Antibody edits against a fungal LCCL domain-containing protein

A phenylalanine at the start of a helix is the most distinctive residue of this site on the target, an LCCL domain-containing protein from Mycosphaerellaceae. All structures here are computed models, and the binding outcomes are predictions drawn from them, not measurements.

Target sequence: MAAPAEVNVHNIAGSFDLNKNISDSTSSMLKMQGVGFIVRQAANYSAIQVNLTQYKGDDGLLHLDQEQISTGNVKQLEPRILDGEFRERDIQYWGKVNGWNKYAKLSDVTQDAFLTEGWDQECIDGDIILSHTESVGNGWVATQVWGFATVDGVRRHVRRIYSSKGKEEHRIRLAYDYKGPVPAES

Starting antibody Fv: VH: EVQLVQSGAEVKKPGASVKVSCKASGYTSTSLNVHWVRQAPGQGLEWIGYIHTELNLATYRRKFQGRVTMTADTSTSTVYMELSSLRSEDTAVYYCARGGETPNQDPYMHYWGQGTLVTVSS VL: DVQVTQSPSSLSASVGDRVTITCRSSQSIYDFEGMNPLSWYLHKPGKAPQLLIYEASNLASGVPDRFSGSGSGTDFTLTISSLQPEDFATYYCQQLYDLKYTFGQGTKVEIK

This is the structural model for those sequences.
Amino acid sequence: MAAPAEVNVHNIAGSFDLNKNISDSTSSMLKMQGVGFIVRQAANYSAIQVNLTQYKGDDGLLHLDQEQISTGNVKQLEPRILDGEFRERDIQYWGKVNGWNKYAKLSDVTQDAFLTEGWDQECIDGDIILSHTESVGNGWVATQVWGFATVDGVRRHVRRIYSSKGKEEHRIRLAYDYKGPVPAES
Amino acid sequence: EVQLVQSGAEVKKPGASVKVSCKASGYTSTSLNVHWVRQAPGQGLEWIGYIHTELNLATYRRKFQGRVTMTADTSTSTVYMELSSLRSEDTAVYYCARGGETPNQDPYMHYWGQGTLVTVSS
Amino acid sequence: DVQVTQSPSSLSASVGDRVTITCRSSQSIYDFEGMNPLSWYLHKPGKAPQLLIYEASNLASGVPDRFSGSGSGTDFTLTISSLQPEDFATYYCQQLYDLKYTFGQGTKVEIK
Repeated sequence: MAAPAEVNVHNIAGSFDLNKNISDSTSSMLKMQGVGFIVRQAANYSAIQVNLTQYKGDDGLLHLDQEQISTGNVKQLEPRILDGEFRERDIQYWGKVNGWNKYAKLSDVTQDAFLTEGWDQECIDGDIILSHTESVGNGWVATQVWGFATVDGVRRHVRRIYSSKGKEEHRIRLAYDYKGPVPAES
Repeated sequence: EVQLVQSGAEVKKPGASVKVSCKASGYTSTSLNVHWVRQAPGQGLEWIGYIHTELNLATYRRKFQGRVTMTADTSTSTVYMELSSLRSEDTAVYYCARGGETPNQDPYMHYWGQGTLVTVSS
Repeated sequence: DVQVTQSPSSLSASVGDRVTITCRSSQSIYDFEGMNPLSWYLHKPGKAPQLLIYEASNLASGVPDRFSGSGSGTDFTLTISSLQPEDFATYYCQQLYDLKYTFGQGTKVEIK
């Protein structure tokens, strides 16, 4: 289903299904990042849904929470704060990481040309969400741009990911189908 | 040093259930990601299934689906395999096995328990 | 489930012989990373199995270099370049496809 115009990086709350037919595989990138084989294979075979919620918290900061739901009702919560400040986390399968998230302009994205390609005009003229993650101890770095793009004639939520470890590099485009507002918690 | 220690031998009647334990020690990871493999007398190795505690995922070979359940107790670093509706052909040595600490070794059974003989006889 | 067949079922050999064992899968086992998750194990009576080769061709830690693996897709080979007394055992290939593991029926290597 196409994402309606009112769903955008400044009002991104919603339910989205990863469309694997038009997305790149993450498997080799996850391997570089140290994710175990069984976890990678489960990700390869699972249907992936993400629920995004966006709110100003009691801390006065803008929060963007992702709940990823995989086959078998396996849930992972990824809280984000869009203030550009580094925060260290211990993330299941990845271990300790240090990262930040913020709104940015595509003109400010310098890590790799892949991150700035293929966006709709609203992202070119306006904001995108920029995410940066560094492994603490395992030597990889990942940068993501979140926004909206037309893929196969349909406006979709898209993420472009550039990740490296030493000389090894991966460039991943993910495309999501909009499914409507986040369902009531069950 | 990495070790997998299994519970002792069992003798069961047809139709009963058996629950074999596998306790892990010496790992730097707290996850309990364990395979179960058996060998019946005069037969080859047969994979039964796998439990991945971090994904809360158990995958079983089709012939055991509905008869096998794998569970874990992370507080004791112990994985259990329960096989129900036992038949005489379930007589075998049952092994637990686990991958190494690195991603390249995760799907490969680097460490094995000592085996548990389960005998099913009337 | 994907089936895998080893050949031969047994063989007799002398110390110093070159031994070749084959493993054939009922379908290609290439994974999402373009790799072949095929392993070889050695098993002796009264002992737990021992991993020899992983991902078709990689030697496991502590395994002598007289062991080697090759192949891709559906056809795989374990080679022992010069058989030693401790190598008389039963050998199993094992494939991984769709989160399920399948052992071959085994190849018994006996002293001639």

HC and LC mark the antibody's heavy and light chains, each numbered sequentially. Residues without a chain label belong to the target. Each mutant is compared with the parent sequence, the best design so far, and its edits carry forward only where stated.

1. HC Pro107 rests on Phe37, and LC Met35 has no steady contact. LC Glu33 touches Lys31, hydrogen-bonds to Ser27 and forms a salt bridge with Arg40. How does a mutant with HC P107L, LC E33L and LC M35Y compare? Result: It is predicted to bind more weakly, with no reliable pose. Losing the salt bridge may contribute, but no edit is isolated.

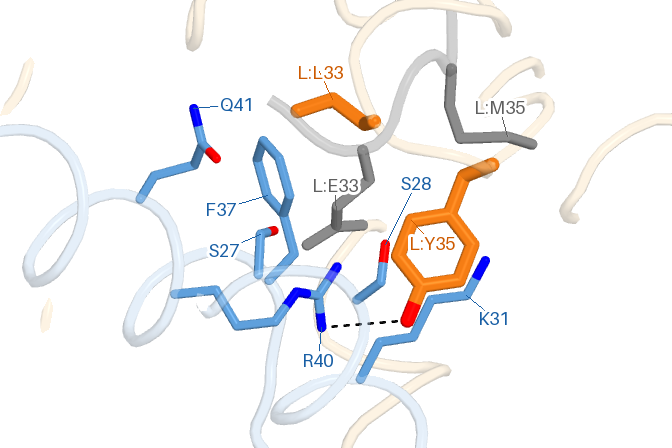
LC E33L and M35Y near Ser27, Lys31, Phe37 and Arg40, with old side chains gray, new ones orange and target residues blue. Throughout, dashed lines are the polar contacts of just the one model drawn; the text goes by what most predictions agree on, which may be fewer bonds.

2. LC Asp98 lies against Tyr45, and LC Tyr101 grazes Ile38. Would LC D98I with Y101H be preferred? Result: No, predicted binding is about the same. Isoleucine keeps the Tyr45 contact and histidine finds no steady partner, suggesting that neither original side chain is essential.

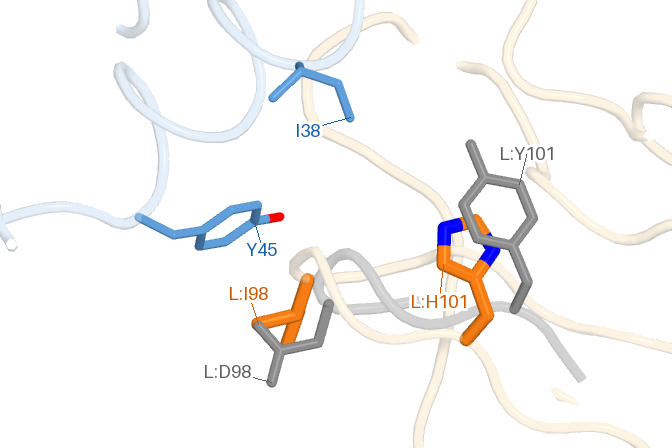
LC D98I and Y101H with Ile38 and Tyr45.

3. Does LC E33K, which reverses the charge paired with Arg40, leave binding intact? Result: No, it impairs predicted binding, and the pose becomes uncertain. Lysine probably trades attraction for repulsion beside the positive Arg40 and Lys31.

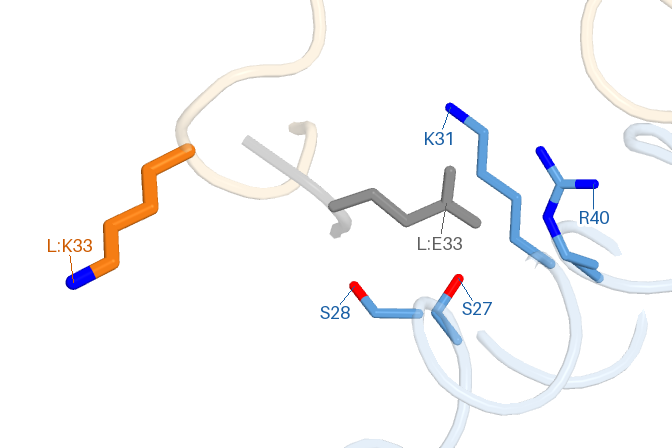
LC E33K, overlaid on the parent pose, near Ser27, Lys31 and Arg40.

4. HC Asn33 has no steady contact, while HC Pro107 meets Phe37. Do HC N33Q and P107L strengthen the hold? Result: Yes, modelled binding strengthens, and both edits carry forward. Glutamine reaches Ile38 and leucine stays on Phe37. The pose shifts, bringing LC Asp31 onto Phe37 and letting HC Asn104 hydrogen-bond to Lys31, though LC Glu33 loses its bond to Ser27. The longer side chains may fit this hydrophobic patch better, but neither can take sole credit.

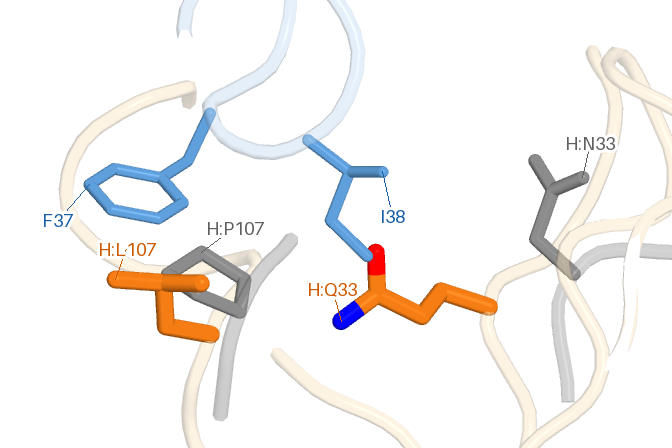
HC P107L and N33Q with Phe37 and Ile38.

5. HC Pro103 sits against Gly34 in a target loop. Does HC P103L lose or gain affinity? Result: It loses a great deal of predicted affinity and has no dependable pose. Proline's compact, rigid ring may shape CDR-H3 for a close approach to the target.

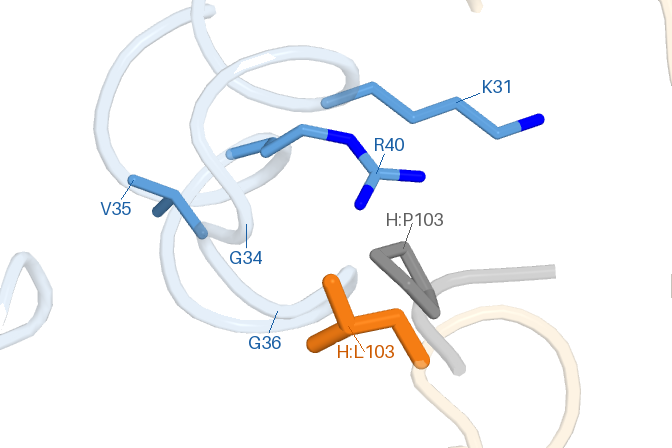
HC P103L near Lys31, Gly34, Gly36 and Arg40.

6. LC Asp31 contacts Phe37, LC Asp98 now lacks a steady partner, and LC Leu99 brushes Ile38 and Gln41. How does the mutant with LC D31T, D98E and L99F bind? Result: It is predicted to bind more tightly and becomes the parent sequence. Threonine keeps the Phe37 contact, the glutamate's backbone hydrogen-bonds to Gln41, and phenylalanine covers Gln41, Ala42 and Tyr45. Broader coverage of the helix and less charge beside Phe37 could both help.

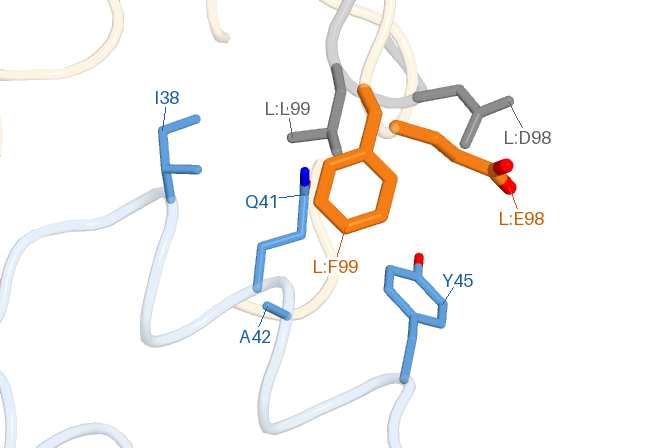
LC L99F and D98E with Ile38, Gln41, Ala42 and Tyr45.

7. LC Met35 now leans on Phe37. Would LC M35K be preferred? Result: No, the parent sequence is predicted to bind far better, and the mutant cannot be placed reliably. A charged amine is probably a poor substitute for methionine beside this nonpolar ring.

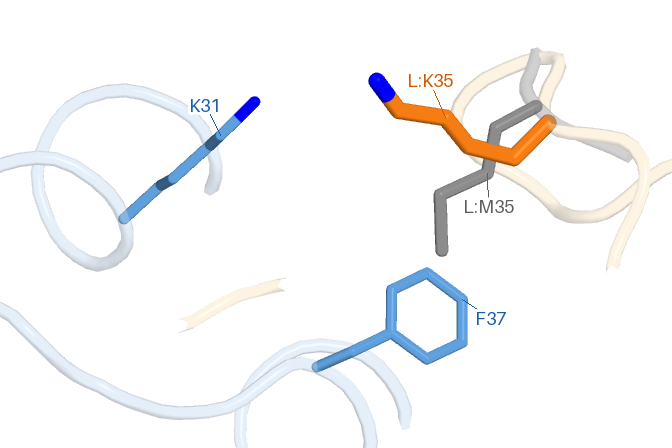
LC M35K near Lys31 and Phe37.

8. LC Phe99 spans Gln41, Ala42 and Tyr45. Does LC F99M leave binding intact? Result: No, it severely impairs predicted binding and leaves no clear pose. A flat, rigid ring may cover this face of the helix better than a flexible chain does.

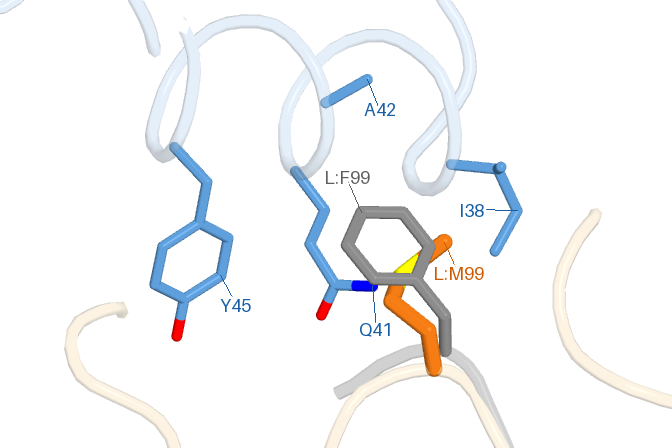
LC F99M, overlaid on the parent pose, with Gln41, Ala42 and Tyr45.

9. HC Leu55 contacts Ile38, Val39 and Ala42, while LC Phe32 meets Ser27, Phe37, Arg40, Gln41 and Asn44. Do HC L55V and LC F32S strengthen the hold? Result: No, computed binding weakens. Valine keeps Val39 and Ala42 but misses Ile38, serine only skims Ser27, and CDR-H3 loses hydrogen bonds to Phe37 and Arg40. Either smaller side chain may loosen the packing.

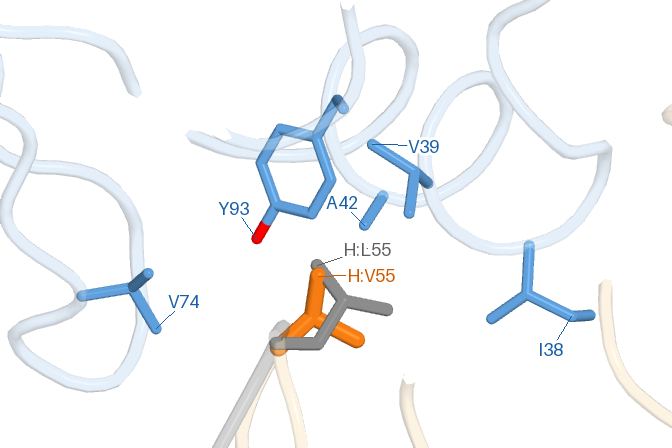
HC L55V with Ile38, Val39, Ala42 and Tyr93.

10. HC Glu54 lies against Gln92 and Tyr93 and hydrogen-bonds to both through its backbone. Does HC E54Y lose or gain affinity? Result: Predicted affinity falls sharply. Tyrosine touches Gln92 without those bonds, and neighbouring HC His52 and HC Leu55 come off Ile38. The ring seems to unseat CDR-H2.

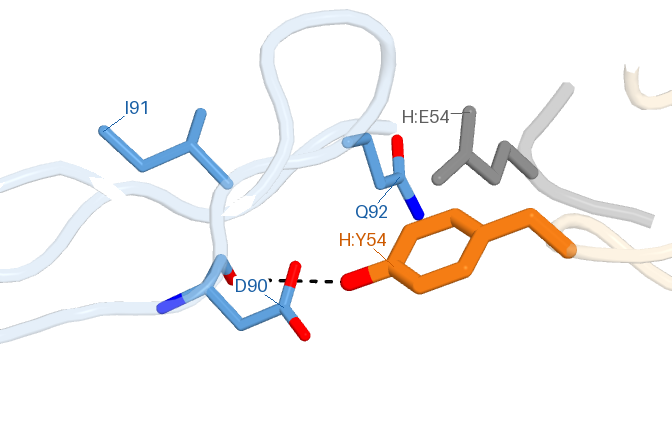
HC E54Y near Asp90, Ile91 and Gln92, with the parent overlaid on the new pose.

11. How does HC E54W, replacing the same glutamate beside Gln92 and Tyr93, compare with the parent sequence? Result: It is predicted to bind far more weakly. Tryptophan contacts Tyr93 but lacks the backbone bonds, and HC Tyr50 and HC Leu55 lose Ile38. Even backbone bonds appear to depend on a side chain that fits.

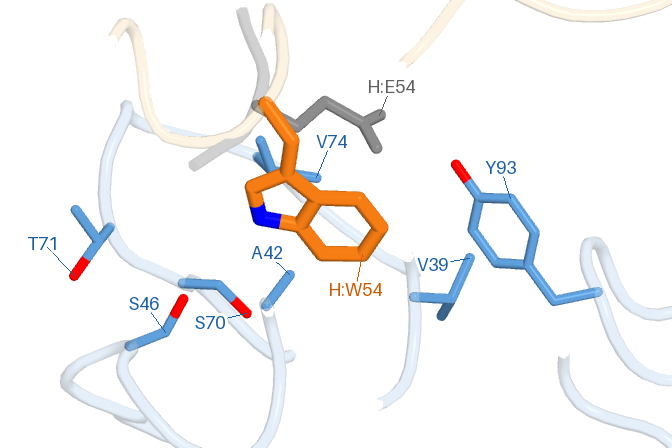
HC E54W near Val39, Val74 and Tyr93, with the parent overlaid on the new pose.

12. LC Tyr101 only just reaches Ile38. Would LC Y101W be preferred? Result: Yes, it is predicted to bind better and carries forward. Tryptophan settles against Ile38, and LC Phe99 gains that residue while giving up Tyr45. The larger ring probably fills space around the branched, hydrophobic side chain.

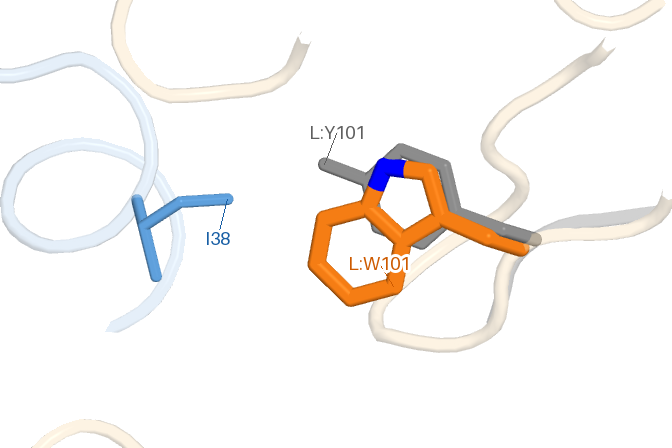
LC Y101W with Ile38.

13. HC Asp106 touches Gly36 and hydrogen-bonds to the backbone of Phe37 and Ile38. HC Glu54 holds Gln92 and Tyr93, and LC Phe99 covers Ile38, Gln41 and Ala42. Do HC E54M, HC D106I and LC F99T leave binding intact? Result: No, predicted binding is badly impaired, with no trustworthy pose. Aspartate may cap the start of the helix, which isoleucine cannot do, though any of these edits could be responsible.

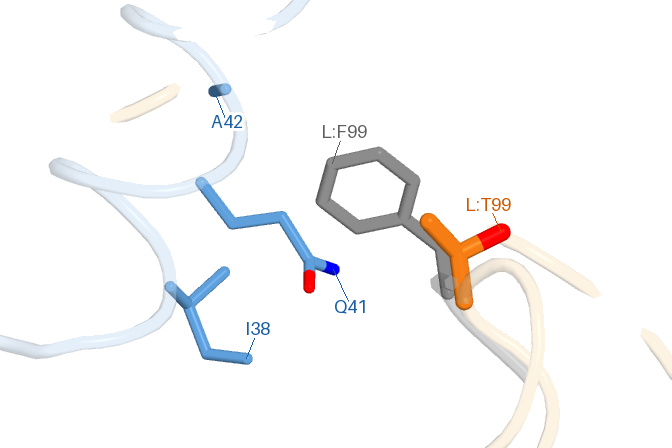
LC F99T, overlaid on the parent pose, with Ile38, Gln41 and Ala42.

14. HC Asn104 touches Lys31 and hydrogen-bonds to Arg40, while HC Glu54 meets Gln92 and Tyr93 and LC Phe99 lies along the helix. Do HC E54A, HC N104S and LC F99L strengthen the hold? Result: No, modelled binding gets much weaker. Alanine merely grazes Val74, Gln92 and Tyr93, serine has no steady contact, and leucine keeps only Gln41. The smaller side chains probably fall short of their partners.

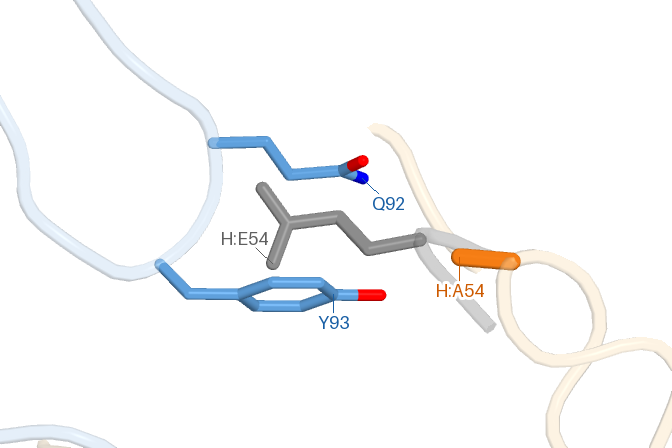
HC E54A with Gln92 and Tyr93.

15. The backbone of HC Pro103 bonds to Phe37 and Arg40, HC Asp106 bonds to the start of the helix, and LC Phe32 lies between Ser27 and the helix. Does the mutant with HC P103M, HC D106G and LC F32Y lose or gain affinity? Result: It loses much of its predicted affinity, and its pose is unresolved. A floppier CDR-H3 lacking the aspartate is a plausible cause, but the added hydroxyl cannot be judged separately.

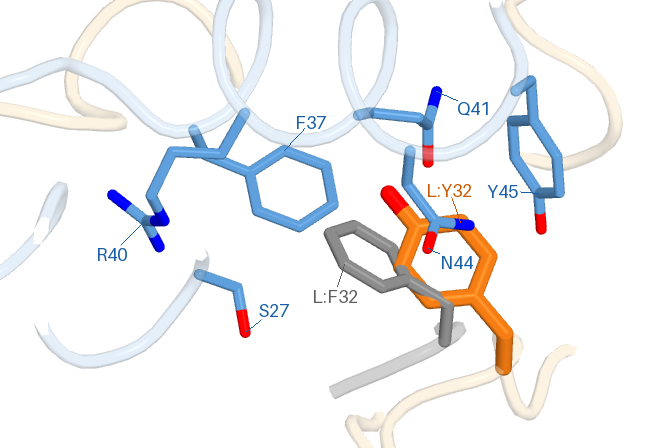
LC F32Y, overlaid on the parent pose, near Ser27, Phe37, Arg40 and Asn44.

16. HC Leu107 and LC Leu96 both touch Phe37, whose backbone bonds to HC Asp106. How does the mutant with HC D106Y, HC L107M and LC L96F bind? Result: Far more weakly, by prediction. Methionine and phenylalanine both contact Phe37 and Ile38, but tyrosine finds no steady partner, and HC Tyr50 and HC His52 lose Ile38. Extra hydrophobic contact apparently cannot make up for lost hydrogen bonds and CDR-H2 packing.

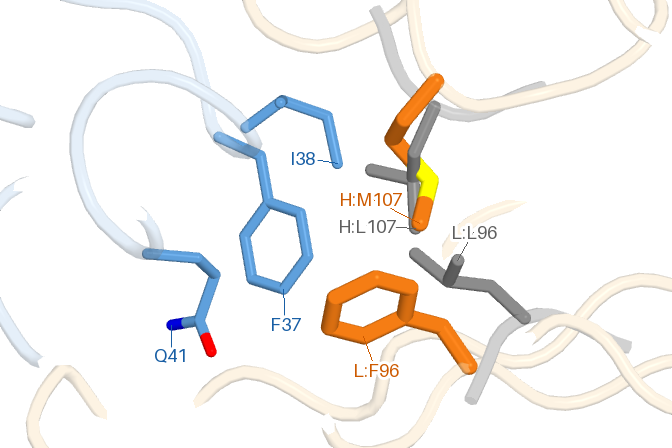
LC L96F and HC L107M with Phe37, Ile38 and Gln41.

17. LC Met35 still rests on Phe37. Would LC M35K be preferred now that the parent sequence carries LC Trp101? Result: No, the parent sequence is expected to bind far better. Lysine makes no steady contact and LC Leu96 also leaves Phe37, consistent with that ring favoring uncharged neighbours.

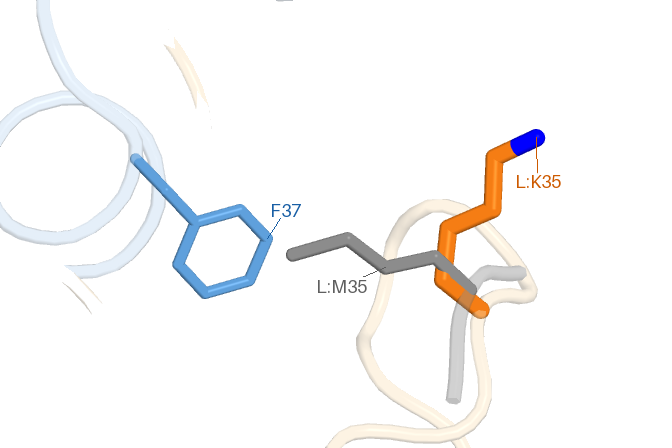
LC M35K with Phe37.

The best design is mutant 12, which is predicted to bind far better than the start. It carries HC N33Q and P107L with LC D31T, D98E, L99F and Y101W.

Final sequence: VH: EVQLVQSGAEVKKPGASVKVSCKASGYTSTSLQVHWVRQAPGQGLEWIGYIHTELNLATYRRKFQGRVTMTADTSTSTVYMELSSLRSEDTAVYYCARGGETPNQDLYMHYWGQGTLVTVSS VL: DVQVTQSPSSLSASVGDRVTITCRSSQSIYTFEGMNPLSWYLHKPGKAPQLLIYEASNLASGVPDRFSGSGSGTDFTLTISSLQPEDFATYYCQQLYEFKWTFGQGTKVEIK

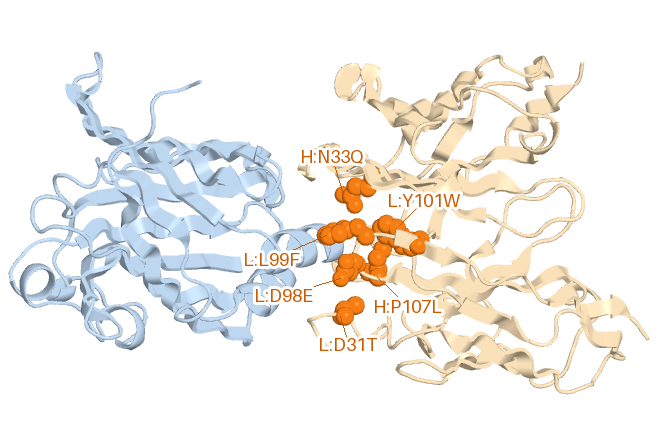
The final complex, with the target pale blue, the binder pale orange and side chains that differ from the start as orange spheres.

What does this target want from a binder? The predictions favor a largely hydrophobic enclosure for Phe37 and Ile38. LC Phe32, LC Met35, LC Leu96 and HC Leu107 surround Phe37. Ile38 meets HC Tyr50, HC His52 and HC Leu55, and is well served by the large rings of LC Phe99 and LC Trp101.

Around that core, they favor an acid at LC position 33 facing Arg40, and HC Glu54 against Gln92 and Tyr93. In CDR-H3 they favor the rigid HC Pro103 and the hydrogen-bonding HC Asn104 and HC Asp106, although the last two are changed only alongside other edits. They argue against lysine at LC positions 33 and 35, large aromatics at HC position 54, and shrinking the side chains that cover the helix.